The target is an FeS assembly SUF system protein from Bacteroidota.

Target sequence: METDEDALAEVVIDKIKLVYDPEIPLNVYDLGLIYRVDINNYDVAITMTLTNPACPSGSEIAGAVKRVIEDIPGVRSTTVRVTFDPPYSPEMMSDAARLELGLL

Starting nanobody, numbered sequentially rather than by an antibody scheme: QVQLVESGGGLVQAGGSLRLSCAASGSIFLDTDWGWYRQAPGKQRELVAAISIDGDTDYADSVKGRFTISRDNAKNTVYLQMNSLKPGDTAVYYCNLEIKIPHFTLVYWGQGTQVTVSS

Computed backbone of the complex, before any changes:
């Protein structure tokens, strides 16, 4: 509908949910891979992790996150930083994701 | 959605006082922390003061005893009372709001307000 600053965080999260992990059939948000989202007007910074730090697809996943956010009308810049501190664990999954995977 | 608007900056003589305000619009829920940061020309942005939802405060050493952070949850507003101002306090002051969700932090930043302390 609209992508003004008031709605930007919601749109950013919705776009991140479109990006899937290549090995686990869940989006990166529900897997708990997104650690931090900084909203500064229309500049967006993402801090995220990966389920497997040795996976060569990691840069592709981060690039996909960057692209889906850059495509939001009005976004001026998007940065994505990948970190493994803290290291990922399955406990970071949302309750909805755990239900979907049969873990609850 | 959340927007942060700072106010209260300006020009003041050394030894003077200013009170900064930062108001959030939109719905705020869950565990929230407020912070004030500052950035002088040619320097990195630094934390000045922070206050948790429980009212716990933290201050940079350079401002302890001179600055006081407070929050008014009914108004969704954080304040920074700055007393005994020094020329070294000259900077753009930014507020932020951190909304903590179990494995995820959403952070909003204000646009900044200039504080200039003349000798």
């Amino acid at each position: 509908m609209e992508t003004d600053e008031d709605a930007l965080a919601e749109v950013v999260i919705d776009k991140i949910k479109l990006v899937y992990d290549p090995e686990i059939p869940l989006n990166v948000y529900d897997l708990g891979l997104i650690y931090r989202v900084d909203i500064n007007n229309y500049d967006v910074a993402i801090t995220m992790t990966l389920t497997n730090p040795a996976c060569p697809s990691g840069s592709e996943i981060a690039g996909a996150v960057k692209r889906v956010i850059e495509d939001i009308p009005g976004v001026r810049s998007t940065t994505v930083r990948v970190t493994f501190d803290p290291p990922y664990s399955p406990e970071m999954m949302s309750d909805a994701a755990r239900l979907e995977l049969g873990l609850l | 959605q959340v927007q942060l608007v700072e106010s209260g900056g300006g020009l003041v003589q050394a030894g003077g006082s200013l009170r900064l305000s930062c108001a959030a619009s939109g719905s705020i829920f869950l565990d929230t922390d407020w912070g004030w940061y500052r950035q002088a020309p040619g320097k990195q942005r630094e934390l000045v003061a922070a206050i948790s939802i429980d009212g716990d405060t933290d201050y940079a050493d350079s401002v302890k005893g001179r600055f006081t952070i407070s929050r008014d949850n009914a108004k969704n507003t954080v304040y920074l009372q700055m007393n005994s101002l020094k020329p070294g306090d000259t900077a753009v002051y930014y507020c932020n709001l951190e909304i903590k969700i179990p494995h995820f932090t959403l952070v909003y930043w204000g646009q900044g307000t200039q504080v200039t302390v003349s000798s």

All structures and effects on binding described here are computed predictions, not measurements.

What happens with phenylalanine in place of the nanobody's Trp34, a CDR1 residue with no steady target contact?

Prediction: Binding is expected to stay about the same. The smaller ring also makes no lasting contact, and the starting design remains the current lead.

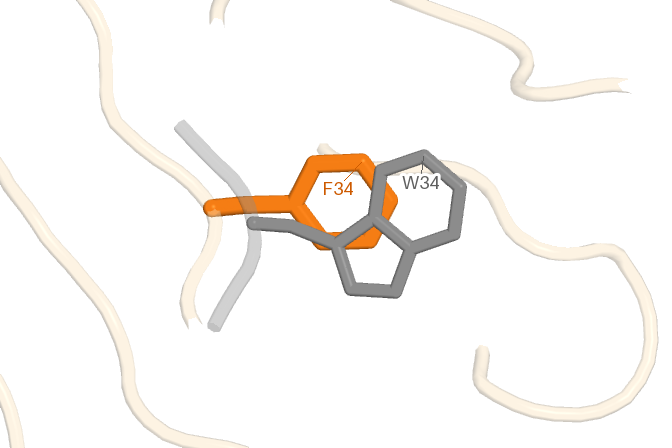
Phenylalanine in place of Trp34, with no target residue near enough to draw; close-ups show old side chains gray, new ones orange and target residues blue. Dashes in these pictures mark polar contacts in a single prediction; the text counts only contacts that most of the models share.

What about arginine in place of Leu106, which lies in CDR3 against the target's Ala9 and Val37?

Prediction: This swap is predicted to weaken binding sharply and is dropped. No reliable pose emerges, probably because a long, charged side chain suits this nonpolar patch poorly.

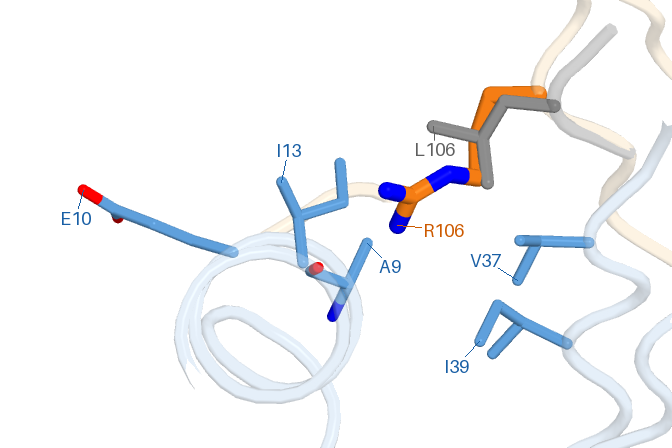
Arginine in place of Leu106, laid onto the earlier pose near target Ala9, Ile13 and Val37.

CDR3's Thr105 forms backbone hydrogen bonds with the target's Tyr35 and Val37. How does valine fare in its place?

Prediction: The mutant performs on a par in silico, so the current lead stays. The backbone bonds persist, suggesting that threonine's hydroxyl is dispensable.

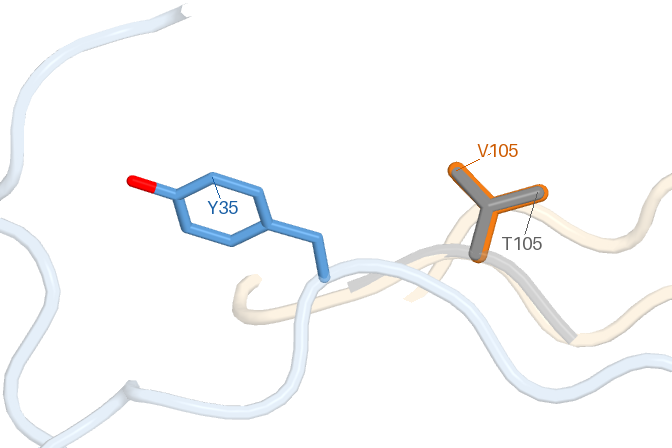
Valine in place of Thr105, beside target Tyr35.

What if CDR3 takes tyrosine in place of Val107 and leucine in place of Tyr108? Val107 touches the target's Arg36 and Asp38 and pairs its backbone with Val37 and Ile39, while Tyr108 rests on Ala9 and Ile39.

Prediction: The pair is expected to reduce affinity greatly and is discarded. Its placement is uncertain. Crowding at 107 or lost packing at 108 could be responsible.

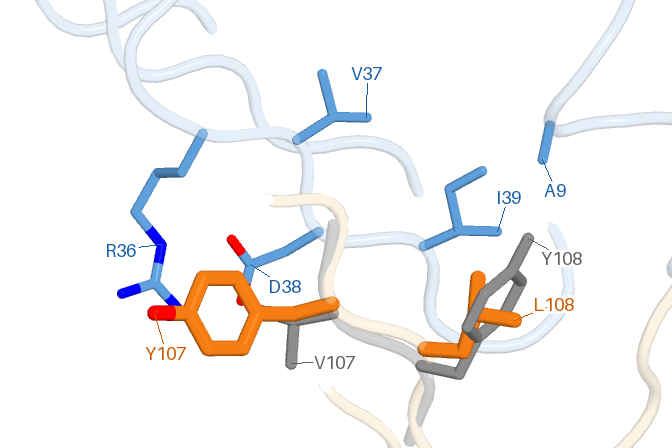
Tyrosine in place of Val107 and leucine in place of Tyr108, with target Ala9 and Arg36 through Ile39.

CDR3's His103 leans on the target's Met92 and hydrogen-bonds to its backbone. What does leucine do there?

Prediction: Leucine is predicted to strengthen binding, and this mutant becomes the current lead. It trades Met92 for the target's Tyr29 and Ser94, while the nanobody's Leu106 gains contact with target Ile39. Nonpolar packing against the tyrosine ring may be worth more than the lost hydrogen bond.

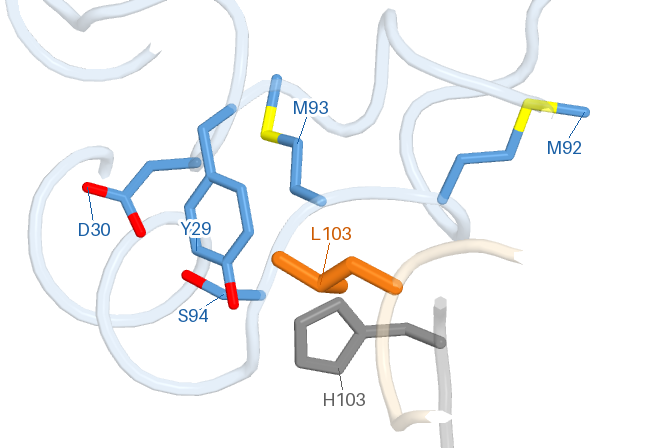
Leucine in place of His103, with the old binder laid onto the new pose near target Tyr29, Met92 and Ser94.

What comes of leucine in place of Ser27 and valine in place of Ile101? Ser27, in CDR1, has no stable target contact, and Ile101, in CDR3, only grazes the target's Ile13.

Prediction: Expected affinity hardly moves, and neither swap is kept. Leu27 reaches the target's Thr3 while Val101 makes no steady contact. These contacts may be minor, or the effects may cancel.

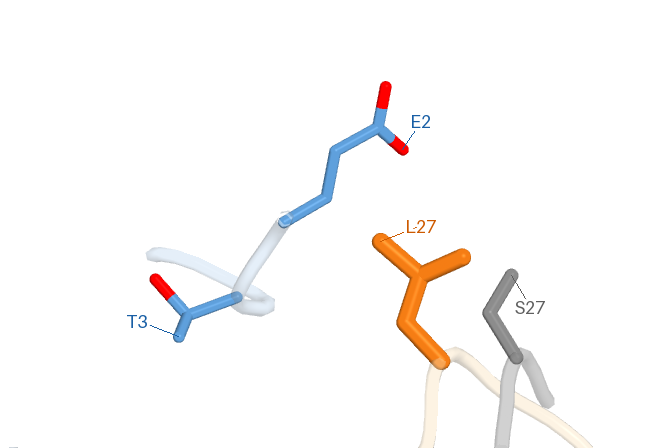
Leucine in place of Ser27, near target Glu2 and Thr3.

How about proline in place of Phe29 and tyrosine in place of Phe104? The nanobody's Phe29, in CDR1, has no lasting target contact, while Phe104, in CDR3, nestles against the target's Ile13, Tyr29, Ile34, Tyr35 and Val37.

Prediction: Together they are predicted to boost binding substantially, and both enter the current lead. Pro29 makes no steady contact, Tyr104 keeps all those partners except Tyr35, and Leu106 loses target Ile39. The contacts do not explain the gain. Proline might stiffen CDR1, or tyrosine might fit better, but neither can be credited alone.

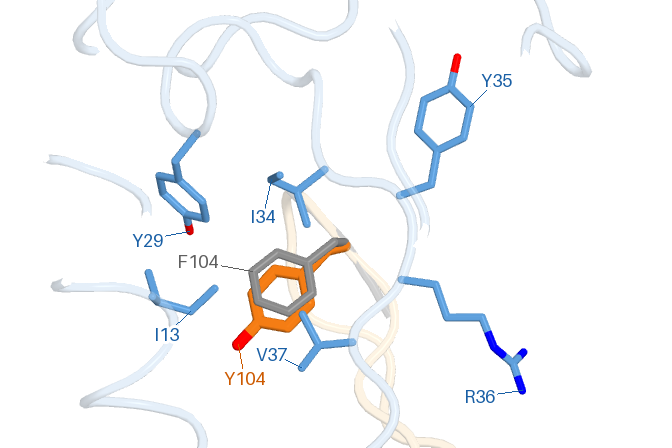
Tyrosine in place of Phe104, among target Ile13, Tyr29, Ile34 and Val37.

What if CDR3 carries leucine in place of Thr105, backbone partner of the target's Tyr35 and Val37, and arginine in place of Tyr108, which now touches only Ile39?

Prediction: This mutant underperforms in silico and is set aside. Both positions keep their contacts, and the nanobody's Gln1 picks up the target's Asp6, so the cause is unclear. Arginine may be a poorer partner for Ile39 than an aromatic ring.

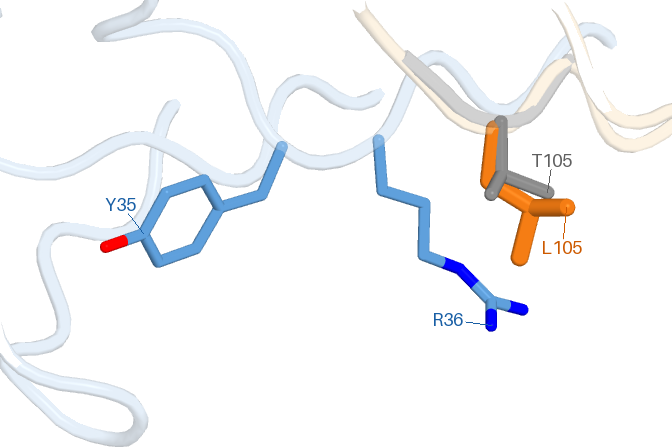
Leucine in place of Thr105, beside target Tyr35 and Arg36.

What follows from glycine in place of both Tyr104 and Thr105? The first sits among the target's Ile13, Tyr29, Ile34 and Val37, and the second bonds to the backbone of Tyr35 and Val37.

Prediction: A steep reduction in affinity is expected, and the current lead stands. No dependable pose is found. The swaps remove the ring and probably loosen the stretch that pairs with the target's strand.

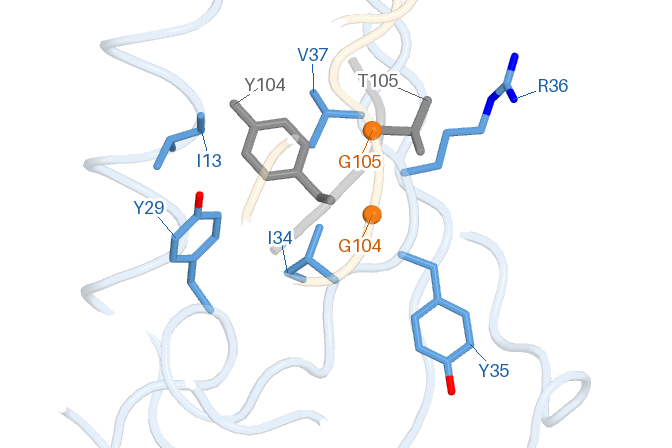
Glycine in place of Tyr104 and Thr105, near target Ile13, Tyr29 and Ile34 through Val37.

How does the nanobody fare with valine in place of Leu103 and threonine in place of Val107? Leu103 contacts the target's Tyr29 and Ser94, while Val107 lies along the strand from Arg36 to Ile39.

Prediction: The combination is predicted to diminish binding severely and is not kept. The pose is unresolved. Valine may be too short at 103, or threonine too polar at 107.

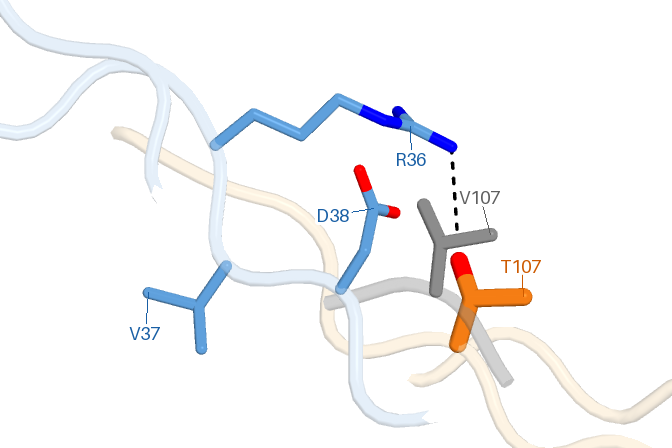
Threonine in place of Val107, by target Arg36, Val37 and Asp38.

What about threonine in place of Leu106, which touches the target's Ala9 and Val37, with glycine in place of Tyr108, which touches Ile39?

Prediction: The mutant underperforms badly in silico and is dropped. It has no convincing pose, plausibly because both swaps strip away nonpolar surface, though their shares are unknown.

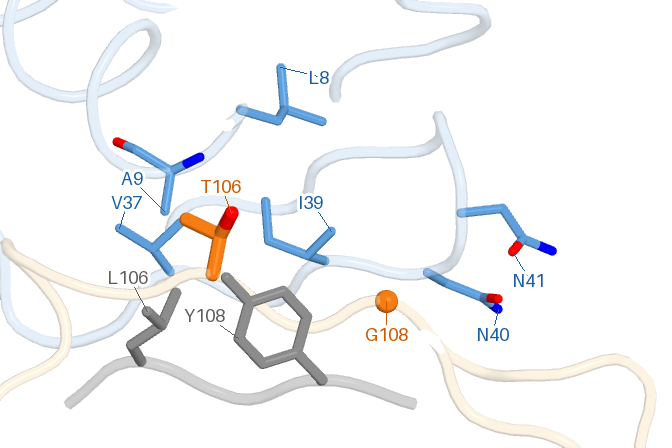
Threonine in place of Leu106 and glycine in place of Tyr108, laid onto the earlier pose near target Ala9, Val37 and Ile39.

What does asparagine do in place of Tyr104, whose ring meets the target's Ile13, Tyr29, Ile34 and Val37?

Prediction: It is predicted to weaken binding markedly, so tyrosine stays. Asn104 hydrogen-bonds to the target's Tyr29 and touches Ile34 and Tyr35, but loses Ile13 and Val37. A small polar group apparently cannot replace a ring in this largely hydrophobic site.

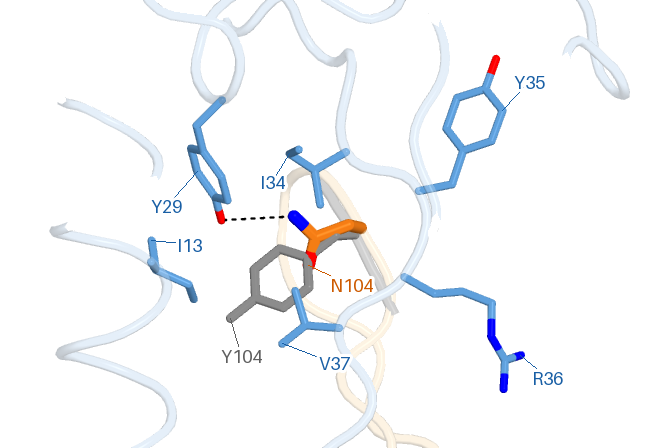
Asparagine in place of Tyr104, with target Ile13, Tyr29, Ile34 and Tyr35.

CDR1's Gly26 has no steady contact with the target. What happens with tyrosine in its place?

Prediction: The swap is expected to reduce affinity heavily and is discarded. No trustworthy pose remains, and lost contacts cannot explain why. The loop may need a backbone shape that glycine adopts most easily.

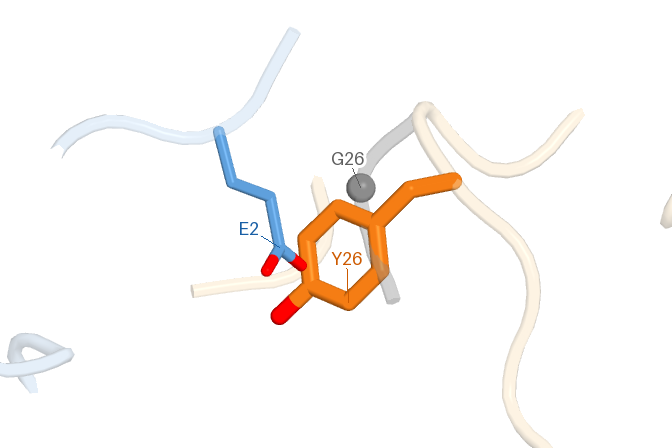
Tyrosine in place of Gly26, laid onto the earlier pose near target Glu2.

What about isoleucine in place of Val107, which touches the target's Arg36 and Asp38 and bonds to the backbone of Val37 and Ile39?

Prediction: Modelled binding is essentially unchanged, and valine stays. Ile107 keeps all these contacts, as seems reasonable for another branched, nonpolar residue. Elsewhere, Leu106 regains target Ile39, and the nanobody's Glu98 loses its salt bridge to target Arg36.

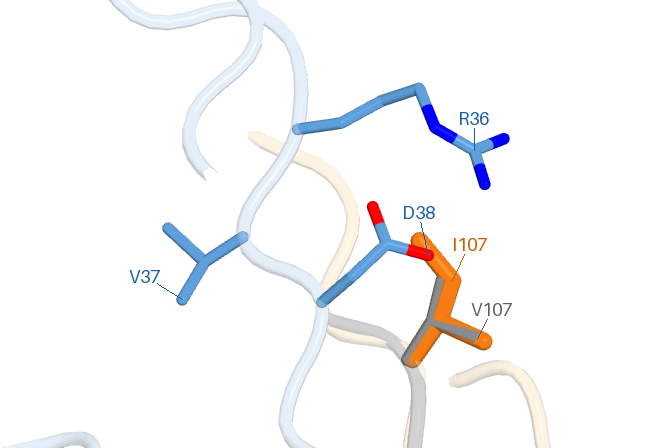
Isoleucine in place of Val107, by target Arg36, Val37 and Asp38.

How does glutamate fare in place of Thr105, whose backbone pairs with the target's Tyr35 and Val37?

Prediction: The mutant roughly matches the current lead in silico and is not adopted. Glu105 keeps the backbone bonds and forms a salt bridge to target Arg36, but Glu98 loses its own. One bridge seems simply to replace another.

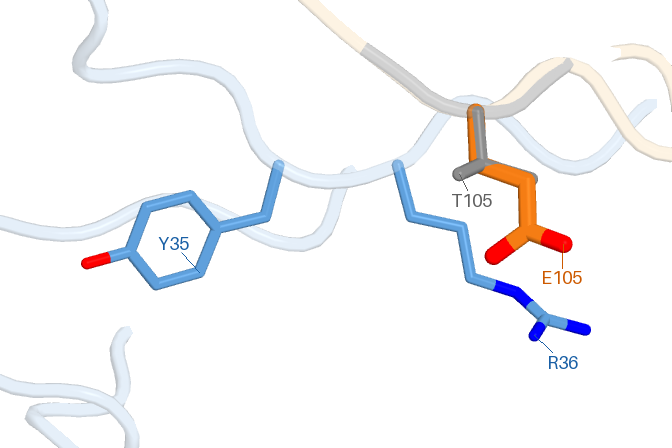
Glutamate in place of Thr105, beside target Tyr35 and Arg36.

What results from asparagine in place of CDR1's Asp31, which has no stable target contact, plus threonine in place of Val107, which runs alongside the target's Arg36 to Ile39?

Prediction: These swaps are predicted to diminish binding greatly, leave no clear pose and are not kept. Both mutants containing Thr107 fare poorly, which casts suspicion on its hydroxyl, although it is never tested alone.

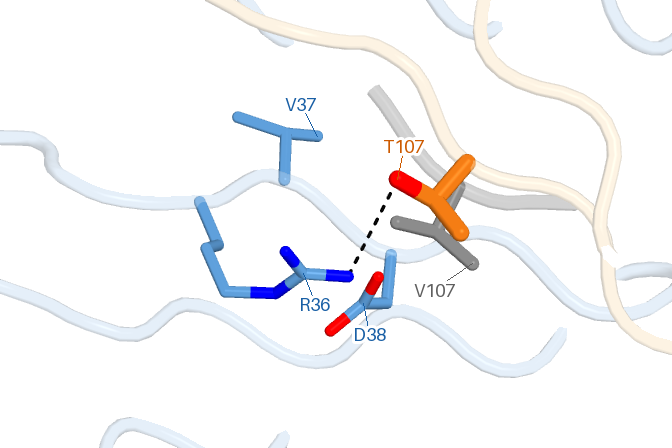
Threonine in place of Val107, near target Arg36, Val37 and Asp38.

The best design overall carries proline in place of Phe29, leucine in place of His103 and tyrosine in place of Phe104. It far outperforms the start in silico, though its predicted interface is only moderately certain.

Final sequence: QVQLVESGGGLVQAGGSLRLSCAASGSIPLDTDWGWYRQAPGKQRELVAAISIDGDTDYADSVKGRFTISRDNAKNTVYLQMNSLKPGDTAVYYCNLEIKIPLYTLVYWGQGTQVTVSS

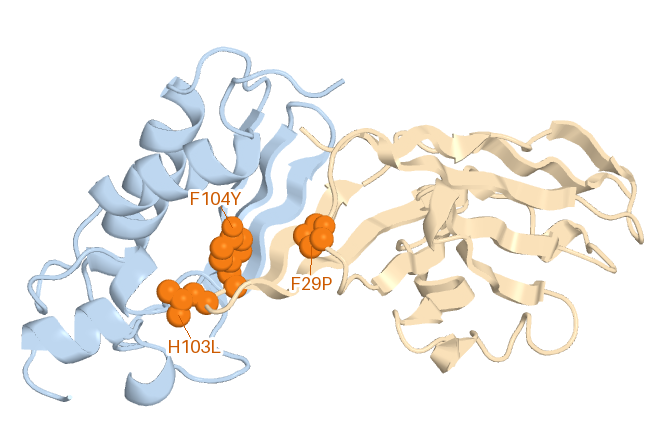
The final complex, with the target pale blue, the binder pale orange and the changed side chains as orange spheres.

What does this target want from a binder?

The predictions favor a CDR3 that pairs with the target's Tyr35 to Ile39 strand through the backbones of nanobody residues 105 and 107. Framework Trp109 extends the pairing and also contacts target Asp38 and Asn40.

Around this strand, they favor leucine at 103 against the target's Tyr29 and Ser94, an aromatic ring at 104 among Ile13, Tyr29, Ile34 and Val37, and leucine at 106 against Ala9 and Val37. Valine or isoleucine suits 107, and 105 accepts threonine, valine or glutamate. Tyr108, on target Ile39, and Pro29 are worth keeping, though each is changed only alongside another residue.

The predictions argue against a small polar residue at 104, arginine at 106 and tyrosine in place of Gly26. Less certainly, they disfavor threonine or tyrosine at 107 and glycine within the contacting stretch of CDR3.